# Substitutions at the interface of a minibinder with DndB

The target was the DNA sulfur modification protein DndB from Actinomycetes, possibly a single domain of it.

Target sequence: MGSSVTPQPAESPTSAGFEYVFPAIRGIQAGREFYVSMCPLRLIPKIFLFDEDELAPEVRAQRTLNKGRLPALTRYIIDNPTDYVFSALTASVDGDIRFEGIADSGVGMRAGQIRVSMAARFLINDGQHRRAAIEQALKENPDLGEETIAVVFFHDAGLARCQQMFADLNRHAVRAAPLHRSAVRPPR

Starting minibinder sequence: GKLTLEQRIELVRRADRFAQGDINVFYIQLIRIFGRAERDGLSPEEMAELDAEARRLALEIIRANQ

Structure prediction before any mutation:
Amino acid sequence: MGSSVTPQPAESPTSAGFEYVFPAIRGIQAGREFYVSMCPLRLIPKIFLFDEDELAPEVRAQRTLNKGRLPALTRYIIDNPTDYVFSALTASVDGDIRFEGIADSGVGMRAGQIRVSMAARFLINDGQHRRAAIEQALKENPDLGEETIAVVFFHDAGLARCQQMFADLNRHAVRAAPLHRSAVRPPR
Amino acid sequence: GKLTLEQRIELVRRADRFAQGDINVFYIQLIRIFGRAERDGLSPEEMAELDAEARRLALEIIRANQ
């Protein structure tokens, strides 16, 4: 046995417990970066939790999923495991997101990967029913979890503020629905 | 930032007109407007004014839909 050198692993352990890593294409729209990525279906319910608990009850009621659409979308995936097609999801991310291109010039500046902090806030902008259908379908057929869907990520530094704003509307509305008449004020 | 506070308030009001009573559409538009405001480094006072107008309009949408 001539060599005692152990080959360096091709992949070192990453901070995967702290970041999601997805292949992605970097785009620019209205002067702002956005990313088209491929995300495993198994991660979609984990990344994009429905944000019901963080919003004021009145906002939650008006954001309710159309329950009549969900069973059909779920059945579409389950009944067509080799034929289904879902369009991309669109999402906002507030937190650390970084793009790493495969090259310093040309198209390779726009092809690479994104690293998205697991501590980031996420919101589905478009595709809430598809997200919910994926969650339901995975409960019936977990093998779908390694398939992918395109997700368009927008880096939106305003998401946390707007979530807090909409979480506070019920409390603010009660306190801010002041008496246009001389009725007794509620305590603060 | 590149925009005046008045122009940012107008963006919030356009978002309200664009939403046509759909709170979800307004919410998504607000995220983009406030994201730009954060990036542009608005003063706390300017941010408070923008926040107040956004809340006022959001409440109007919610009340109209109840």

All structures and outcomes were derived from computation, and none was measured experimentally.

## Binder helices 2 and 3

The first step applied A54->Y/I62->L to the starting design, the initial template. Binder A54 had rested on target M165, and I62 on target E58, V59 and L169, with a backbone hydrogen bond to target Q62. After the substitutions, the binder was predicted to hold the target far more loosely. No reliable pose emerged; tyrosine may have been too large for the alanine's place.

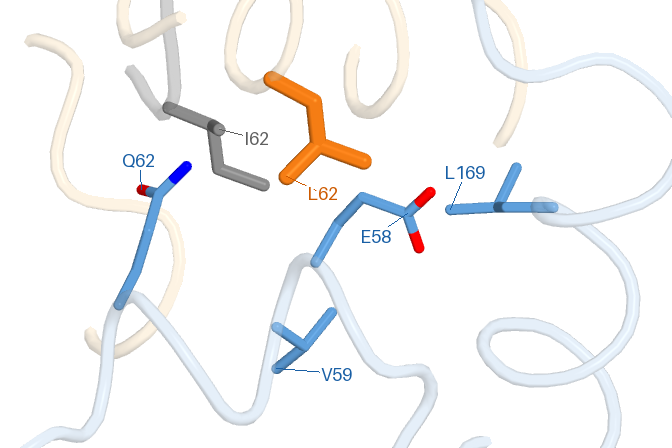
Binder I62->L beside target E58, V59, Q62 and L169, with the old side chain gray, the new one orange and target residues blue. These views use one predicted model apiece and draw its polar contacts as dashes; the discussion ignores those that don't recur across predictions.

Y27->E/R55->Y replaced a tyrosine lying against target L55, L123, C162, Q163 and F166, and an arginine that touched target M165 and paired with D168. The predicted result was a large loss of binding. The binder could not be placed with confidence, perhaps because glutamate suited the largely nonpolar patch poorly or because the salt bridge was removed.

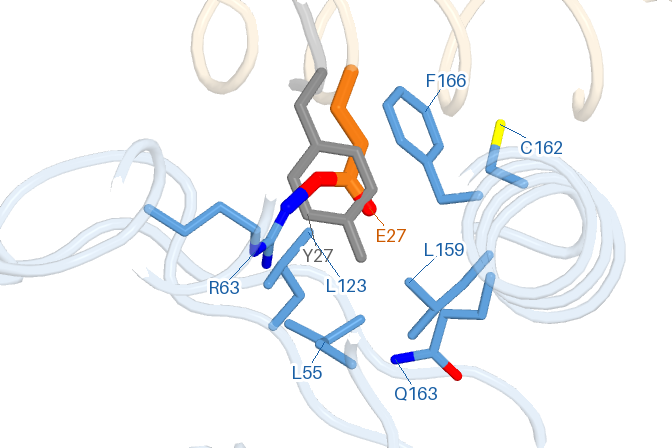
Binder Y27->E among target L55, L123, C162 and F166.

In I31->W/R39->E, the isoleucine had contacted target D156, L159 and C162, and the arginine had approached the like charge of target R32. Computed binding came out far weaker than for the template. The pose was uncertain, but crowding by tryptophan could have outweighed any relief of repulsion.

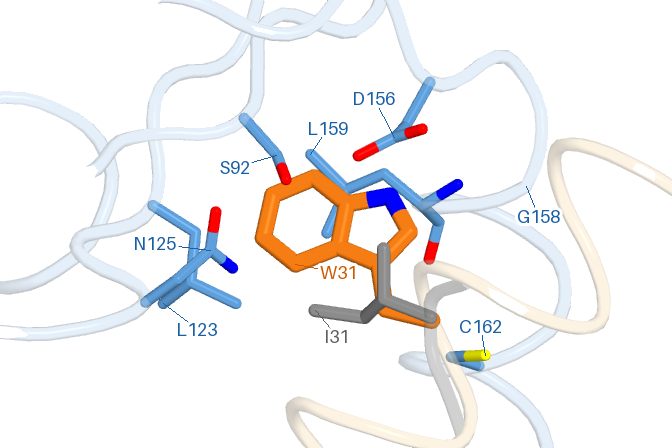
Binder I31->W near target D156, L159 and C162.

E38->Y/A54->L altered a glutamate that touched target A157 and formed a salt bridge with R161, along with the alanine on target M165. The modelled binder held on more loosely than the template. Its placement was unresolved, leaving the missing charge and the added bulk as possible causes.

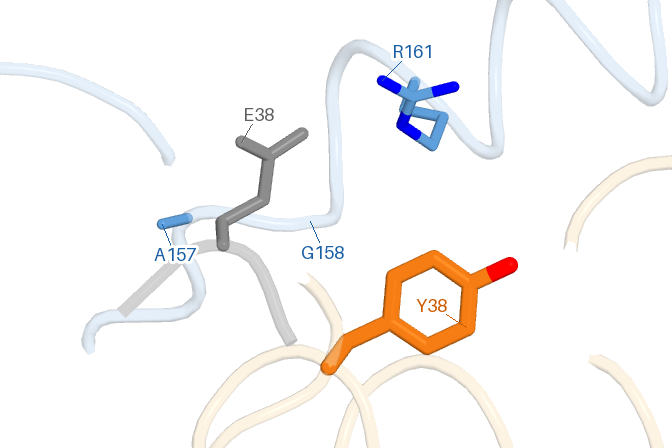
Binder E38->Y, overlaid on the template's pose, near target A157, G158 and R161.

## Around target L55, R63 and R161

N24->F/D51->E changed an asparagine hydrogen-bonded to target R63 and an aspartate paired with target R161. The predicted result was an improvement in binding, and this design became the template. Binder F24 lay against target L55, R63 and L123, while E51 kept the salt bridge and reached target M165. Both probably buried more nonpolar surface, although their contributions could not be separated.

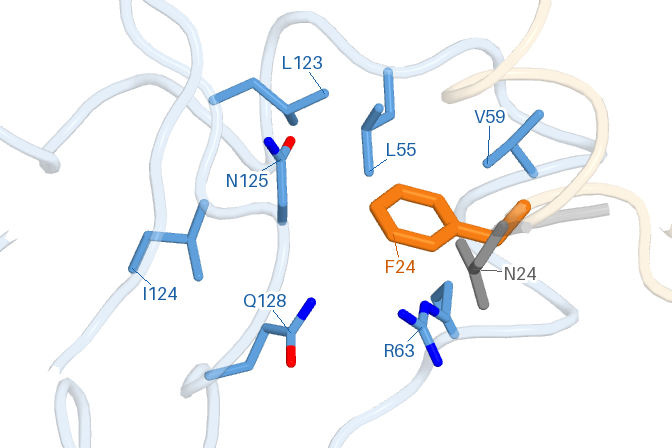
Binder N24->F beside target L55, R63 and L123.

Before F26->L/I28->M, the phenylalanine had only grazed target F166, and the isoleucine had rested on target N125. With the pair, computed binding came out about equal to that of the template, which was retained. Binder L26 made no lasting contact and M28 still met target N125, suggesting that little of importance had changed.

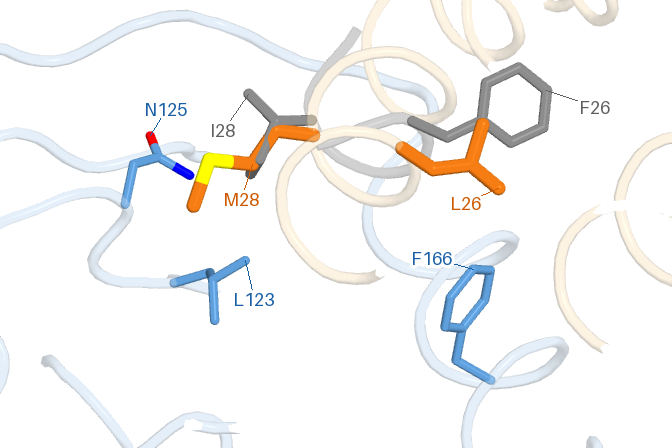
Binder F26->L/I28->M with target L123, N125 and F166.

F24->N/Y27->R exchanged the two aromatic residues that shared target L55 and L123. Afterwards, the binder was predicted to hold on far more loosely. In a shifted pose, N24 only brushed target L55 and Q62, while R27 paired with target E54 and lay along L55, L123 and F166. Giving up both rings together may have cost more packing than the salt bridge repaid.

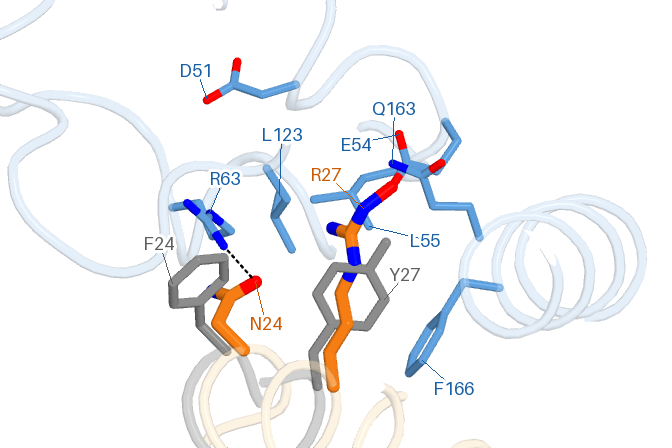
Binder F24->N/Y27->R among target E54, L55, R63, L123 and F166.

Y27->W/L30->W enlarged two binder residues that both contacted target F166. The computed result was a severe loss of binding. No dependable pose was found, and two indole rings one helical turn apart plausibly overfilled the space.

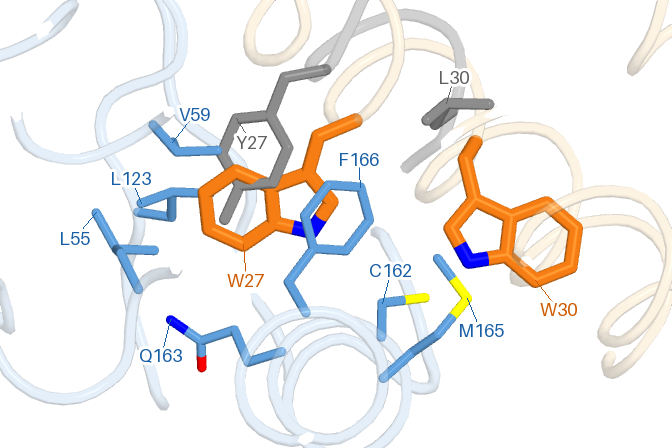
Binder Y27->W/L30->W near target L55, L123, C162 and F166.

F24->E/I31->R put charges in place of the phenylalanine on target L55, R63 and L123 and the isoleucine on target D156, L159 and C162. Predicted binding came out far weaker, and the binder found no convincing position. Although opposite charges lay nearby, they presumably could not offset the cost of stripping water from the new side chains.

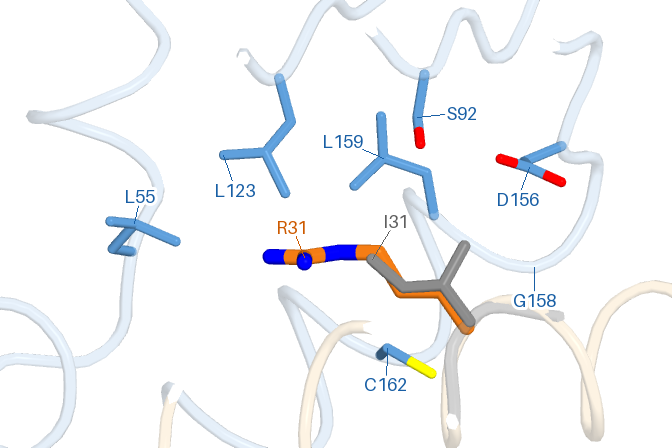
Binder I31->R, superimposed on the template's pose, near target D156, L159 and C162.

F24->N/E38->P removed the same phenylalanine and the glutamate paired with target R161. The modelled binder gripped the target more loosely than the template did. As the pose shifted, N24 hydrogen-bonded to target R63, P38 scarcely reached target R161, and binder R36 approached the like charge of target R32. Reduced nonpolar contact and proline's tendency to disturb helices were both plausible causes.

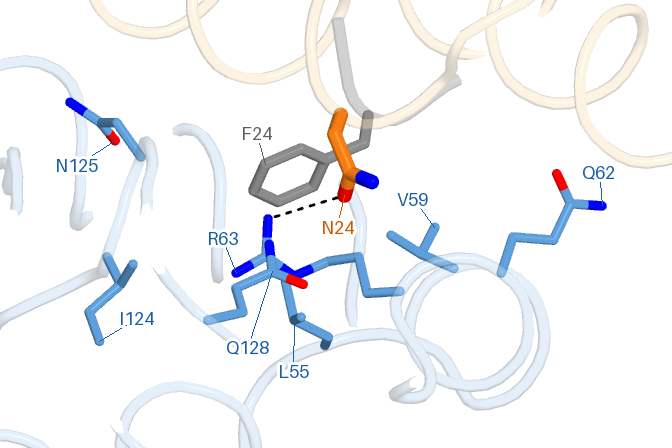
Binder F24->N beside target L55, Q62 and R63.

E38->M/M47->F changed that glutamate and a methionine that also adjoined target R161. The result was a predicted gain in binding, and both substitutions entered the template. Binder M38 met target A157 and F47 lay against target R161; elsewhere, binder L30 reached target C162 and binder R32 hydrogen-bonded to target N125. The salt bridge from position 38 thus seemed dispensable, perhaps because nonpolar packing compensated.

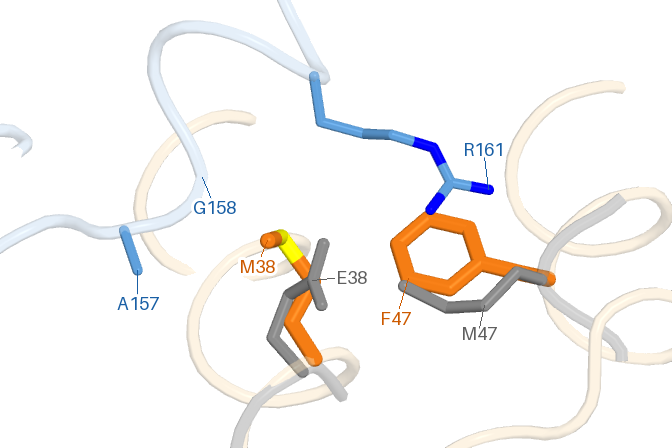
Binder E38->M/M47->F with target A157, G158 and R161.

## Around target Q62, N125 and F166

F47->K/N65->H replaced the phenylalanine on target R161 and the asparagine on target Q62. After this step, the binder was expected to hold on far more loosely. The contacts could not be established, although repulsion between the lysine and target R161 offered a likely explanation.

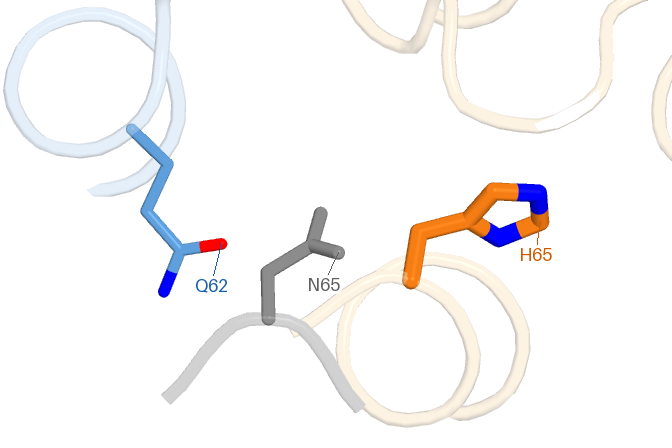
Binder N65->H, laid onto the template's pose, beside target Q62.

In Y27->R/L30->V, both outgoing residues had touched target C162 and F166; the tyrosine had also met target L55, V59, L123 and Q163 and hydrogen-bonded to the backbone of E54. The predicted result was improved binding, and the pair was carried forward. Binder R27 formed salt bridges with target E52 and E54 and lay along L123 and F166, despite the nearby positive charge of R63. Binder V30 kept only target C162. Arginine probably suited this site by combining a nonpolar stem with a charged tip. Its earlier showing alongside F24->N suggested that it depended on its neighbours, possibly on retaining F24.

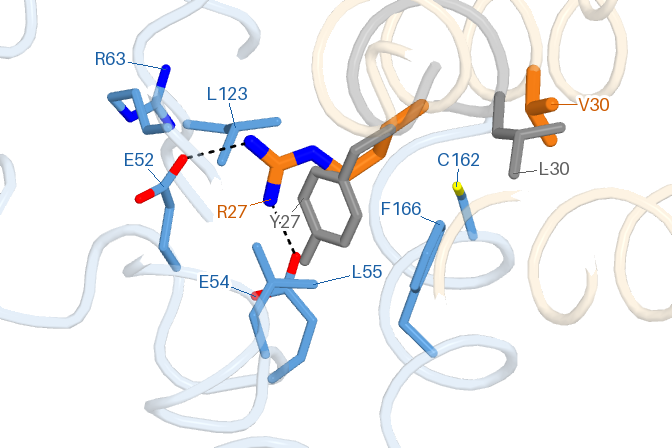
Binder Y27->R/L30->V among target E52, E54, L123, C162 and F166.

F47->W/N65->R enlarged the residues resting on target R161 and Q62, respectively. Computed binding came out weaker than for the template. Both new side chains kept the same partners, while binder E51 withdrew from target M165 and D168. These small differences did not clearly explain the decline.

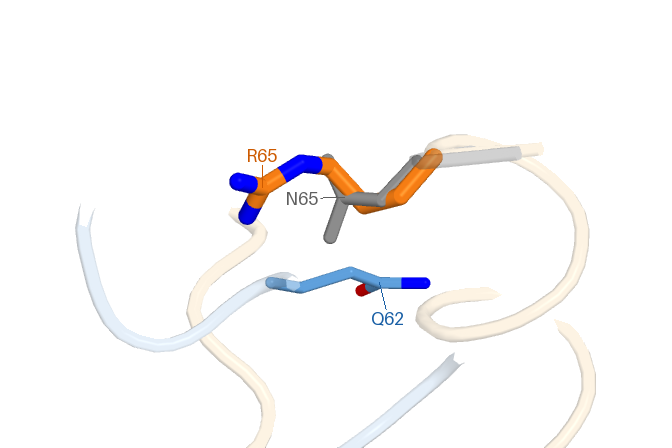
Binder N65->R next to target Q62.

I28->N/V30->L changed the isoleucine on target N125 and the valine on target C162. Afterwards, the binder was predicted to hold on more tightly, and it became the template. Binder N28 hydrogen-bonded to both the backbone and side chain of target N125, and L30 touched target F166 as well as C162. Binder R32 gained target F154, although R27 lost its bridge to target E54. Matching one amide with another probably helped, as may the fuller packing of leucine.

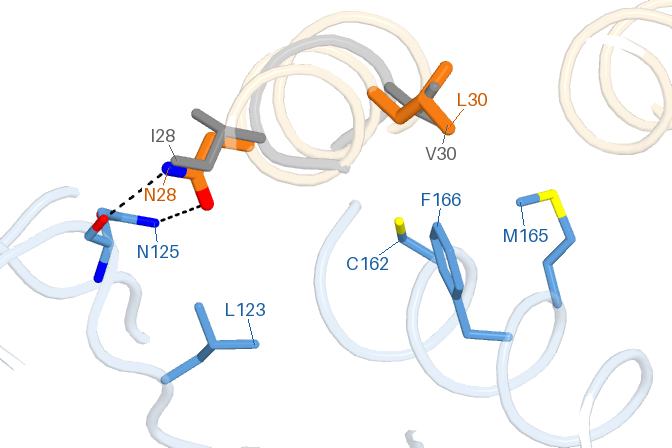
Binder I28->N/V30->L with target N125, C162 and F166.

## The target helix from G158 to L169

E51->L/N65->M replaced the glutamate that paired with target R161, touched M165 and lay near D168, together with the asparagine on target Q62. The computed result was a large loss of binding. No trustworthy pose remained, possibly because target R161 had been deprived of its acidic partner.

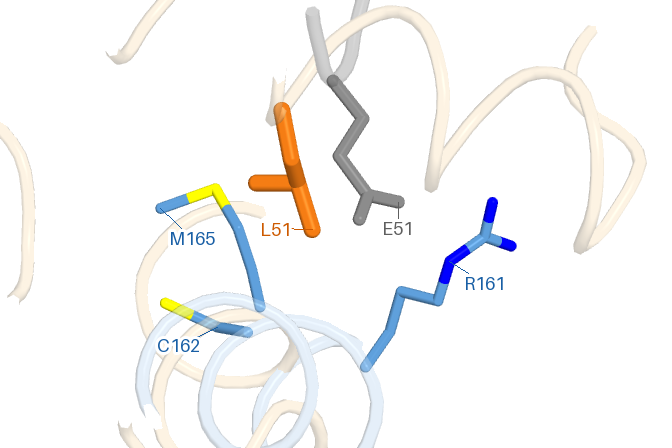
Binder E51->L, overlaid on the template's pose, near target R161, C162 and M165.

Before L30->I/F34->W, the leucine had contacted target C162 and F166, and the phenylalanine target R161, C162 and M165. Predicted binding came out about level with the template, which stayed in place. Binder I30 lost target F166 while W34 added target G158, so small gains and losses may have cancelled.

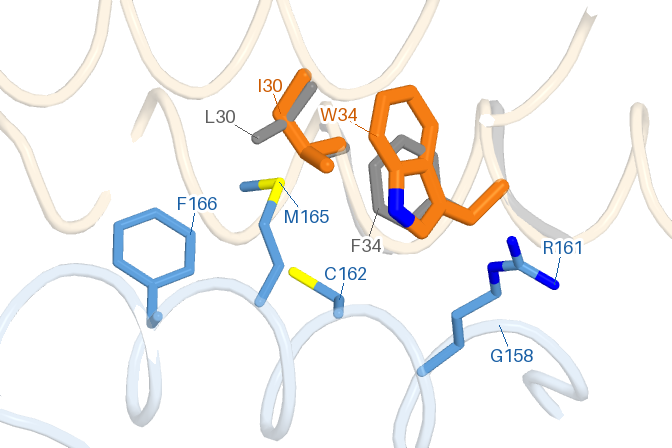
Binder L30->I/F34->W against target G158, R161, C162, M165 and F166.

R39->N/A58->L altered the arginine beside target R32 and the alanine on target F166. The modelled binder held on far more loosely than the template. Binder N39 grazed target A157 and L58 met target F166 and L169, but the pose moved, parting binder R27, L30 and R32 from target E52, F166 and D156, respectively. The leucine may have acted as a wedge.

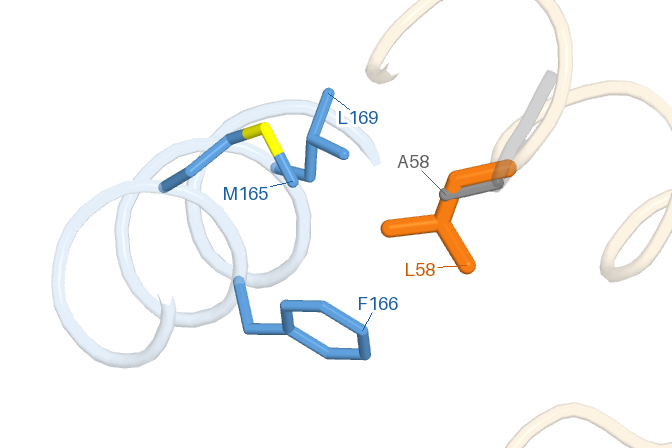
Binder A58->L beside target M165, F166 and L169.

## The interface as a whole

The best design came from the I28->N/V30->L step and differed from the start by N24->F/Y27->R/I28->N/E38->M/M47->F/D51->E. Its predicted binding was far better than that of the starting design, and its interface was modelled with confidence.

Final sequence: GKLTLEQRIELVRRADRFAQGDIFVFRNQLIRIFGRAMRDGLSPEEFAELEAEARRLALEIIRANQ

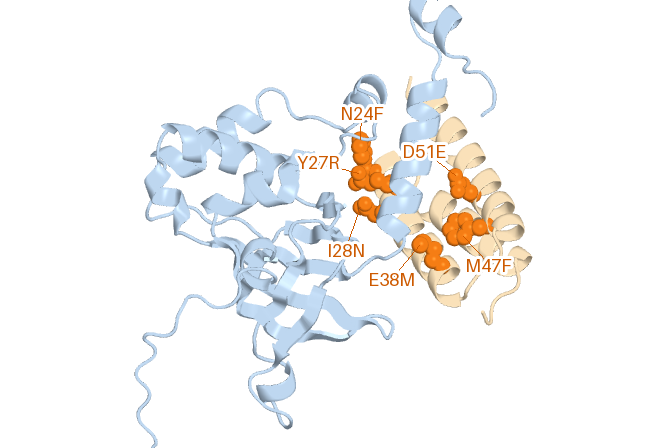
The whole final complex, with the target pale blue, the binder pale orange and side chains that differ from the start as orange spheres.

On binder helix 2, the predictions favored a nonpolar face, with F24 on target L55 and R63, and L30, I31 and an aromatic residue at 34 around target C162. Polar residues were favored where they found partners, as R27 did in target E52 and N28 in target N125. Near target A157 and R161, the preferred combination was binder M38, F47 and an acidic residue at 51. Along helix 3, it included small residues at 54 and 58, with I62 and N65 beside target Q62.

The predictions disfavored designs with extra bulk at binder positions 31, 54 or 58, tryptophans at both 27 and 30, glutamate at 27, charges at both 24 and 31, or replacements of N65. Because substitutions were always made in pairs, these preferences described combinations more securely than individual residues.